# Reading a nanobody interface on a PilZ domain protein

Our target was a PilZ domain-containing protein from Bacillota: MTEYKQKRHDFRSDSSYLFLFRKLGEGQATEAHEWHRSSTLNLSAGGAAIFAGNEKLAPGDFIEFQLVIPGGPVFGIAQVVRILDSGGPSDAVGISLVSVAPRDRDRIARIVLADGLENRHGKHKKHRTE

We started from this nanobody: EVQLVESGGGLVQAGGSLGLSCSASGLDLSDNVNGWYRQAPGKQREFVARIFANGTTNYADTVKGRFTISRDNAKNTVYLQMNSLKPEDTAVYYCSSRTVYLRSYWGQGTLVTVSS

Predicted complex (target, then binder):
């Protein structure tokens, strides 16, 4: 059967952004009291890789999140879609952004695109300035 | 004013089916997390199903495979199709809508009674 190949055409930013999250409970009460501080490994308009920290996240889990980018935080809900080996003391997870306001998704897309364009120019920047 | 209005509740025999609707006014459902919760007498309200802005769905284990949530953004309406009903599904069913900024809205509920 023809698989629907959804190429990852979204630009991804490898810049690290502050990322707060907590598991989305089944109650509507918002009694998840602590945000867990983390950061992105990469970011696109529709998804990200993030460090899980001490949280046990599994594929299918839902999280509430705050993504801190220029212009203020983006609030949303994401689903864990895969576990990634981060090479460090905590696992990373791939997430899909399942609920984000349209204007905030646009904000993410613009920042990721801008970072992608800088990375092309930054190849010579990286060799000299960093 | 925000209103969520459920309809479609009623009495049904075990093994039967029932479709619930939730219409919203004063609130655009398309960007929210929309869901159904239920409360049997003397019990806590429990999660049944929810649908996220991008169409991803999530179900309580007790209803997986029997219930289907859907949303029609053009009609600003959320649906719950309930199949293979059991007496333990008897409850008042509530529609909910939650913004990503943690603001929640609730309907007044519709009673579903499943008789053996």
């Amino acid at each position: 059967m023809t698989e629907y190949k959804q190429k990852r055409h979204d630009f991804r930013s490898d810049s690290s952004y502050l990322f707060l999250f907590r598991k989305l409970g089944e109650g509507q009460a918002t009694e998840a009291h602590e945000w867990h501080r983390s950061s992105t490994l990469n970011l696109s308009a529709g998804g990200a890789a993030i460090f899980a920290g001490n949280e046990k996240l599994a594929p299918g889990d839902f999280i509430e999140f705050q993504l801190v980018i220029p212009g203020g935080p983006v609030f949303g809900i994401a689903q864990v879609v895969r576990i990634l080996d981060s090479g460090g003391p905590s696992d990373a997870v791939g997430i899909s952004l399942v609920s984000v306001a349209p204007r905030d998704r646009d904000r993410i897309a613009r920042i990721v695109l801008a970072d992608g364009l800088e990375n092309r120019h930054g190849k010579h920047k990286k060799h000299r300035t960093e | 004013e925000v209103q969520l209005v459920e309809s479609g509740g009623g009495l049904v025999q075990a093994g039967g089916s029932l479709g619930l609707s939730c219409s919203a006014s004063g609130l655009d459902l398309s960007d929210n997390v929309n869901g159904w919760y239920r409360q049997a007498p003397g019990k806590q309200r429990e999660f049944v199903a929810r649908i996220f802005a991008n169409g991803t769905t999530n179900y309580a284990d007790t209803v997986k495979g029997r219930f289907t949530i859907s949303r029609d953004n053009a009609k600003n309406t959320v649906y719950l199709q309930m199949n293979s009903l059991k007496p333990e599904d008897t409850a008042v069913y509530y529609c909910s809508s939650r913004t990503v900024y943690l603001r929640s809205y609730w309907g007044q509920g519709t009673l579903v009674t499943v008789s053996s």

The site lay mostly on target strands, including F62, E64, F75 to I77, V98 and S99, bordered by the loop from L24 to A29 and by P102 in a helix. Numbering runs sequentially along each chain, without an antibody scheme.

Every structure and outcome here is a model's prediction, untested by experiment. Each mutant was built from, and compared with, the best design so far, which I'll call the reference. Changes always refer to the binder.

## 1. N58D

N58D ranked far lower. In CDR2, N58 had rested against target F62, but with aspartate the model could not place the binder reliably. The shape hardly changed, so I suspect the new negative charge, near an acidic target loop.

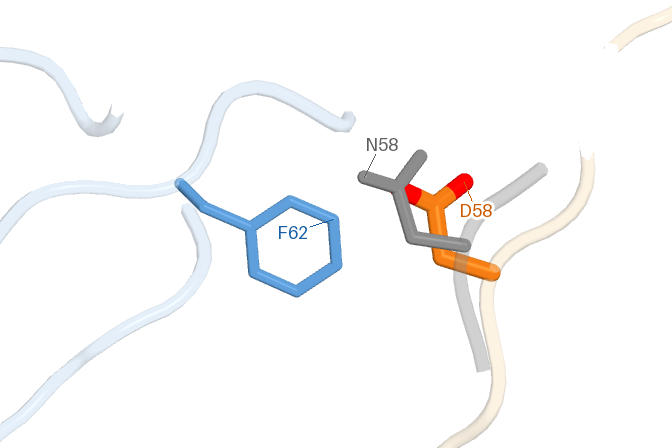
N58D beside target F62, with the old side chain gray, the new one orange and the target blue. Dashes in these pictures mark polar contacts in a single prediction; the description keeps to bonds found in a majority of the models.

## 2. S96G and R98F

Together, S96G and R98F in CDR3 ranked much lower, with no trustworthy pose. Binder S96 had only grazed target Q28, whereas R98 had formed a salt bridge with target E64. Phenylalanine cannot do that, although the glycine may also have hurt.

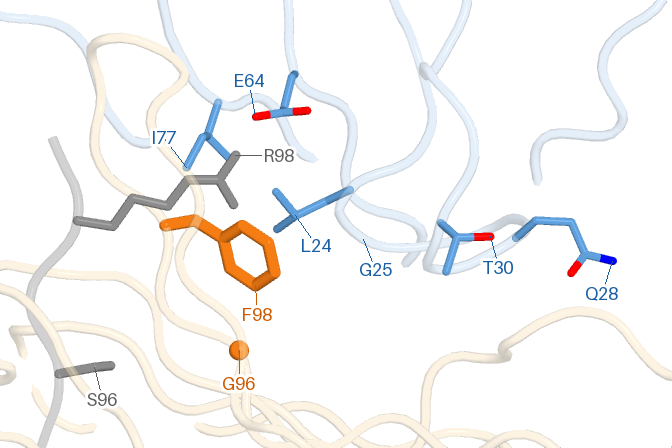
R98F and S96G with target L24, Q28, E64 and I77.

## 3. D31T and R98K

With D31T and R98K, the mutant ranked lower. Lysine kept the bridge to target E64, but threonine in CDR1 lost the aspartate's contact with target P102. Binder V100 also left target G76 and S99 for A101. Keeping the charge was apparently not enough.

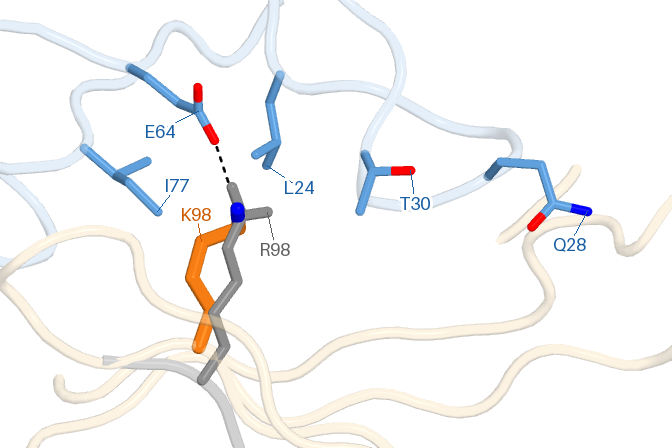
R98K with target L24, E64 and I77.

## 4. F52L, T56H and S104K

F52L, T56H and S104K sent the ranking far down, leaving the pose uncertain. Binder F52 had filled a hydrophobic patch of target L24, F62, I77 and V98. Binder T56 had touched that same F62, while S104 merely brushed target Q28. Losing the ring seems a plausible cause, but was not isolated here.

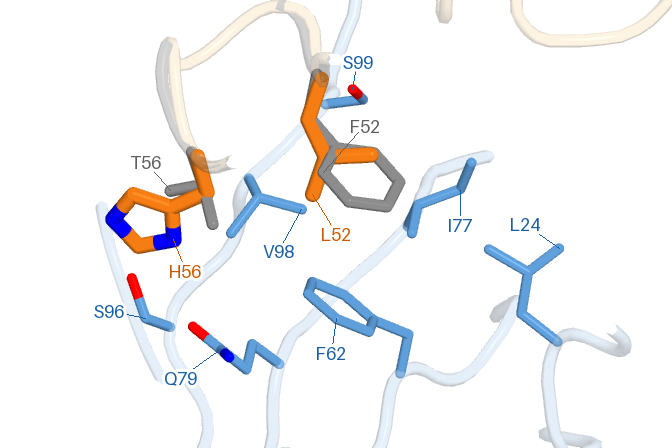
F52L and T56H, laid onto the earlier design's pose, with target L24, F62, I77 and V98.

## 5. T57I

On its own, T57I ranked lower. This CDR2 threonine had been at the fringe of target F62, and isoleucine made no stable contact. So small a difference does not explain the drop.

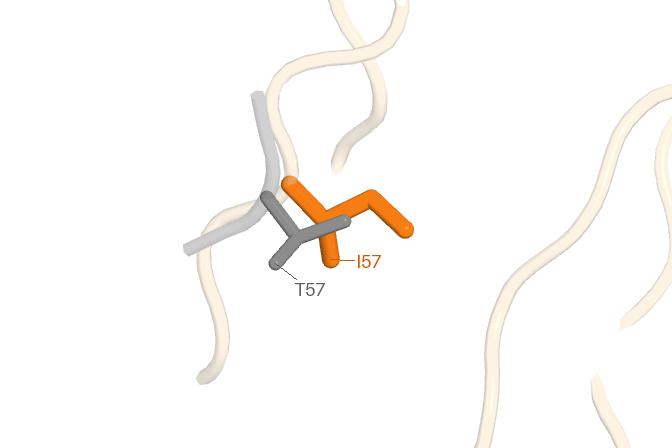
T57I, with no target residue close enough to be drawn.

## 6. D28I, T57I and S104D

The combination of D28I, T57I and S104D ranked lower. None of the new side chains engaged the target steadily. Elsewhere, binder V100 lost target G76 and S99, and framework W106 lost target Q28, suggesting indirect effects.

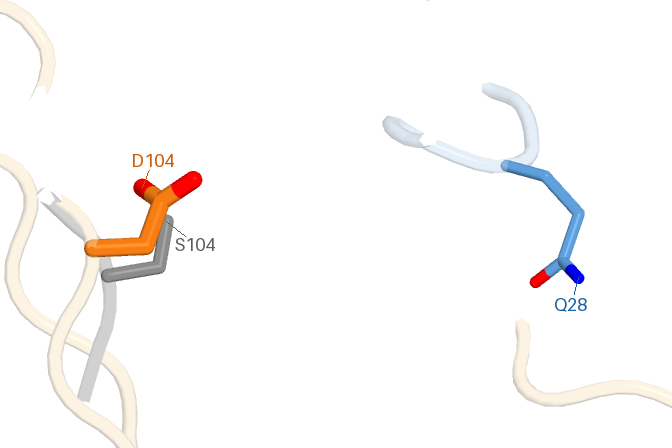
S104D near target Q28.

## 7. R50G, V100F and L102R

R50G, V100F and L102R ranked far lower, with no convincing complex. Binder R50 had lain against target L24 and hydrogen-bonded to the G25 backbone, which a glycine cannot replicate. In CDR3, V100 had sat against target G76 and S99, and L102 had skimmed R22 and E64. Any of the changes could have been responsible.

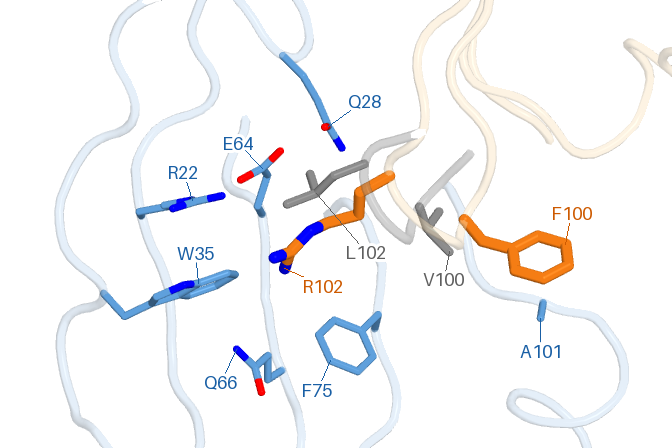
V100F and L102R with target R22, W35, E64, F75 and A101.

## 8. F52I

F52I alone ranked far lower, and the pose became unreliable. Isoleucine is hydrophobic too, so the patch of target L24, F62, I77 and V98 probably needed the reach and flat face of the ring.

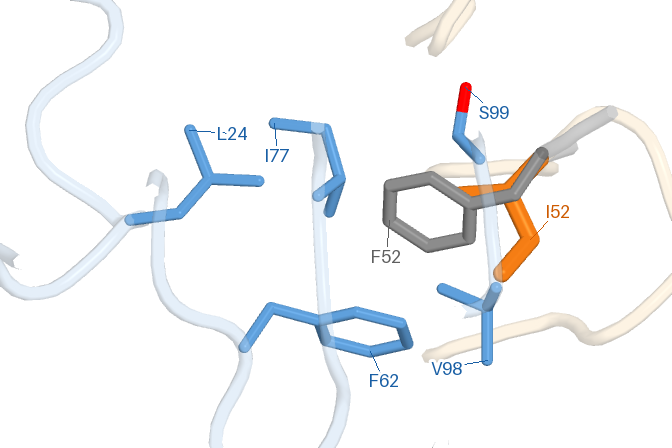
F52I with target L24, F62, I77 and V98.

## 9. L102M

L102M ranked higher and became the reference. Where leucine had scarcely reached target R22 and E64, methionine packed against W35 and E64. Its longer, flexible chain may have settled more easily at this edge.

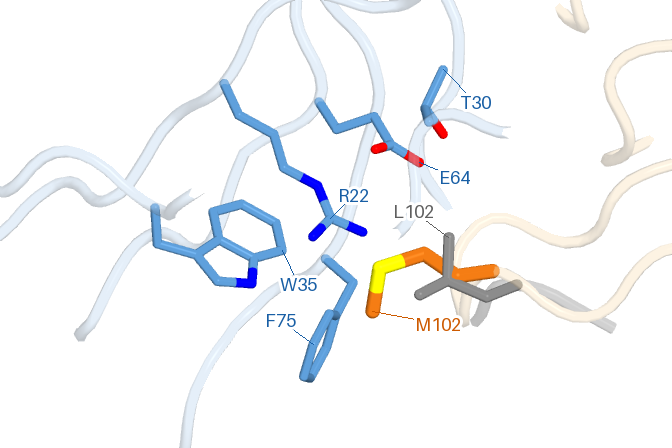
L102M with target R22, W35 and E64.

## 10. R50Y and V100I

The pair R50Y and V100I ranked much lower, without a dependable pose. Tyrosine may have been unable to reproduce arginine's bond to the target G25 backbone. Isoleucine also added bulk where valine had fitted against target F75, G76 and S99.

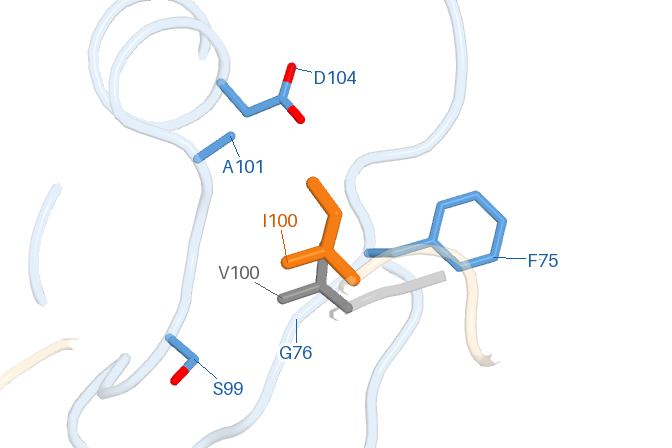
V100I with target F75, G76 and S99.

## 11. R50F

R50F by itself ranked far lower, and the model found no secure placement. Phenylalanine could in principle cover target L24, but cannot hydrogen-bond to G25. As with glycine and tyrosine, the positive charge near target E26 was also gone, so arginine's polar tip probably mattered.

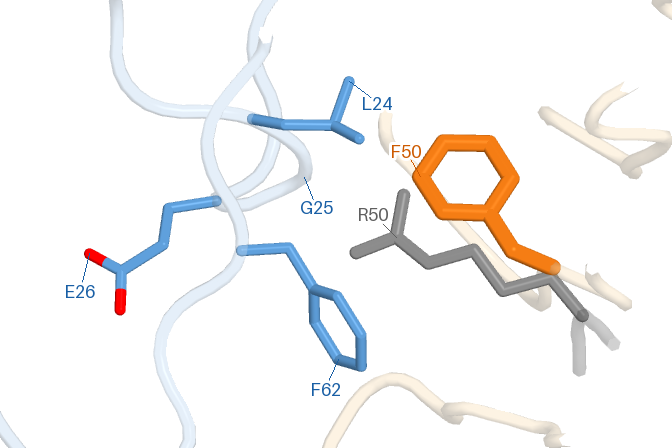
R50F with target L24, G25, E26 and F62.

## 12. N58Q

N58Q ranked about level, so the reference stayed. Glutamine kept the contact with target F62 and added a hydrogen bond to E26, while framework Y37 lost its bond to the E26 backbone. That looked like an even trade. A neutral amide was tolerated where aspartate was not, consistent with repulsion by E26.

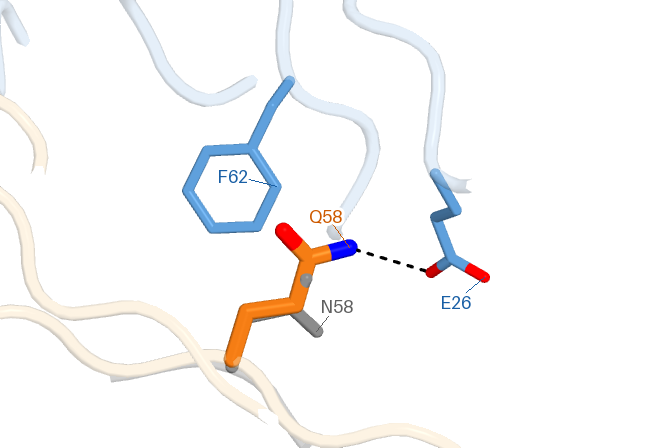
N58Q with target E26 and F62.

## 13. D31Y, N58Q and M102G

D31Y, N58Q and M102G together ranked higher, and all were carried forward. Tyrosine kept the contact with target P102, and aromatic rings often stack well on proline. Glutamine again bonded to target E26, while glycine gave up methionine's packing, showing it was dispensable here. Since N58Q alone had been neutral, the gain probably involved one or both of the others.

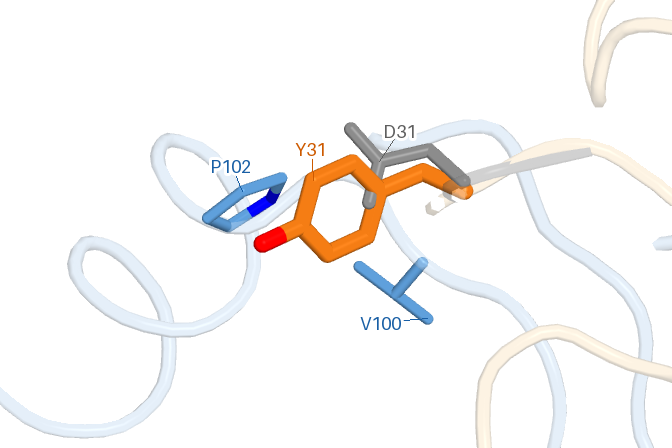
D31Y with target V100 and P102.

## 14. V33T and V100H

With V33T and V100H, the mutant ranked far lower. Threonine in CDR1 gained a hydrogen bond to target S99, which valine had hardly touched. But histidine left target F75, G76 and S99 for A101, and binder Y101 lost F75 as well. The larger, polar ring may have pried CDR3 off the strand.

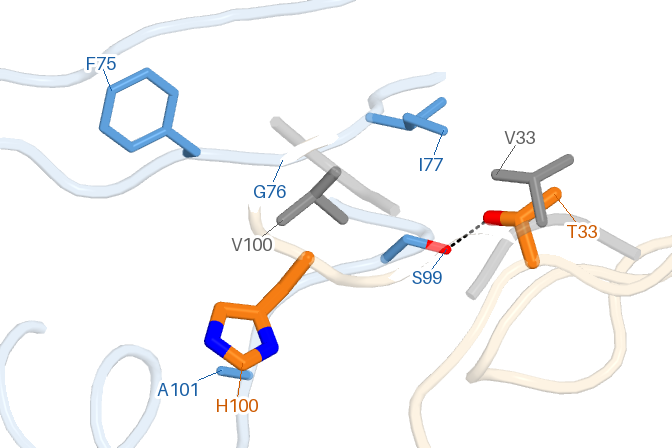
V100H and V33T with target F75, G76, S99 and A101.

## 15. V33F

V33F ranked lower. Valine had only grazed target I77 and S99, whereas phenylalanine packed against L24 and I77. However, binder Y37 and Q58 lost their bonds to target E26, and binder A53 lost its backbone pairing with V98. The extra bulk seems to have displaced better contacts.

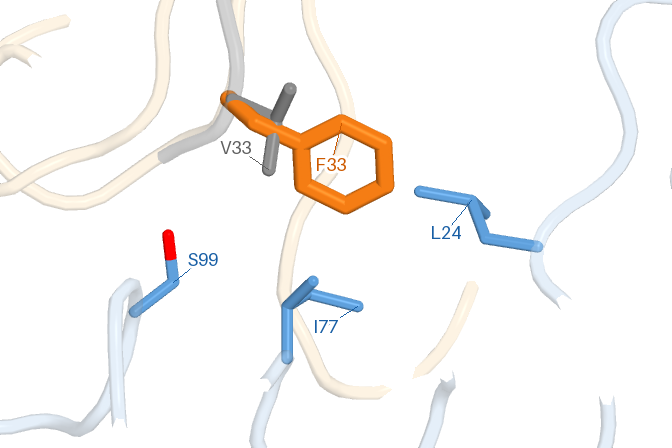
V33F with target L24, I77 and S99.

## 16. Y31M and F52I

Y31M with F52I ranked far lower. The binder shifted, taking methionine from target P102 to S99 and V100. Isoleucine retained only target F62 from the hydrophobic patch, and binder Y37 and F47 came away from target E26. This echoed F52I alone, leaving methionine's share unclear.

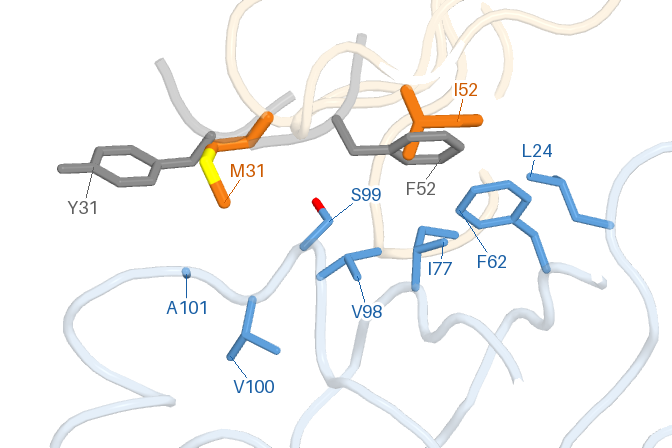
F52I and Y31M with target L24, F62, I77, V98, S99 and V100.

## 17. V100Y

V100Y ranked far lower, with no credible pose. Valine had nestled against target F75, G76 and S99, where glycine lets a partner approach the backbone closely. Every replacement tried there was larger, so limited room is a reasonable inference, though only tyrosine was tested alone.

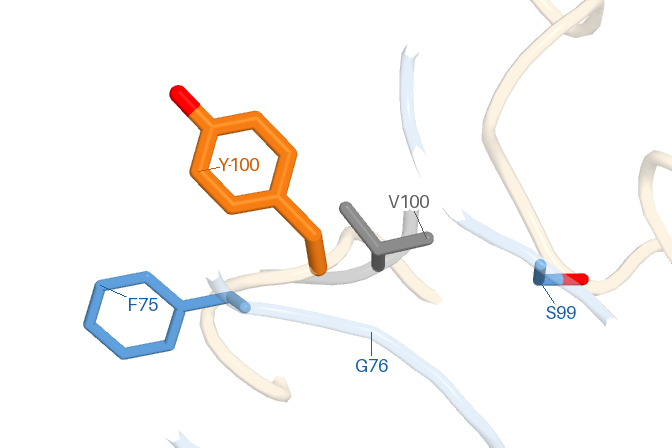
V100Y with target F75, G76 and S99.

## 18. A53G and T57I

A53G with T57I ranked higher and became the reference. Glycine shed alanine's packing on target S99 but kept the backbone hydrogen bonds to V98 and S99. Binder V33 gained target I77, W106 lost target Q28, and I57 made no lasting contact. Removing the methyl may have eased the fit. T57I had hurt in an earlier background, but A53G was never tried alone, so the credit remains uncertain.

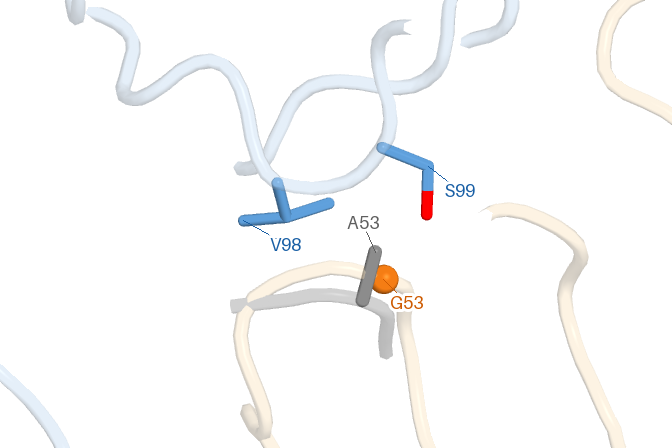
A53G with target V98 and S99.

## What this target wants

That mutant was the best overall, ranking far higher than the start, with a confidently predicted interface. It carried D31Y, A53G, T57I, N58Q and L102G: EVQLVESGGGLVQAGGSLGLSCSASGLDLSYNVNGWYRQAPGKQREFVARIFGNGTIQYADTVKGRFTISRDNAKNTVYLQMNSLKPEDTAVYYCSSRTVYGRSYWGQGTLVTVSS

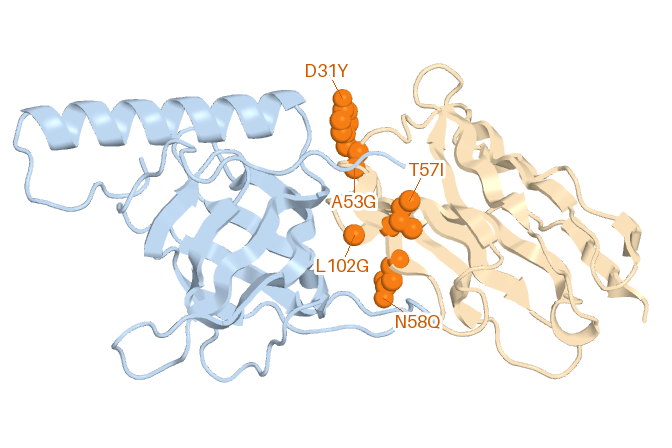
The final complex, with the target pale blue, the binder pale orange and side chains that differ from the start as orange spheres.

The predictions favored a firm CDR2 core: aromatic F52 on target F62, I77 and V98, with binder G53 and N54 pairing backbone to backbone with V98. For the target's acidic loop, they favored binder R50 bonding to G25 and a neutral amide at binder position 58, supported by framework Y37 and F47 against E26.

In CDR3, the best designs kept R98 bridging to target E64, compact V100 against target G76, and Y101 on target F75. At the rim, binder Y31 covered target P102, while binder position 102 accepted either methionine or glycine.

The predictions argued against aliphatic replacements for F52, loss of arginine at 50, negative charge at 58, and large rings at binder positions 33 and 100. A new contact was seldom worth disturbing that core.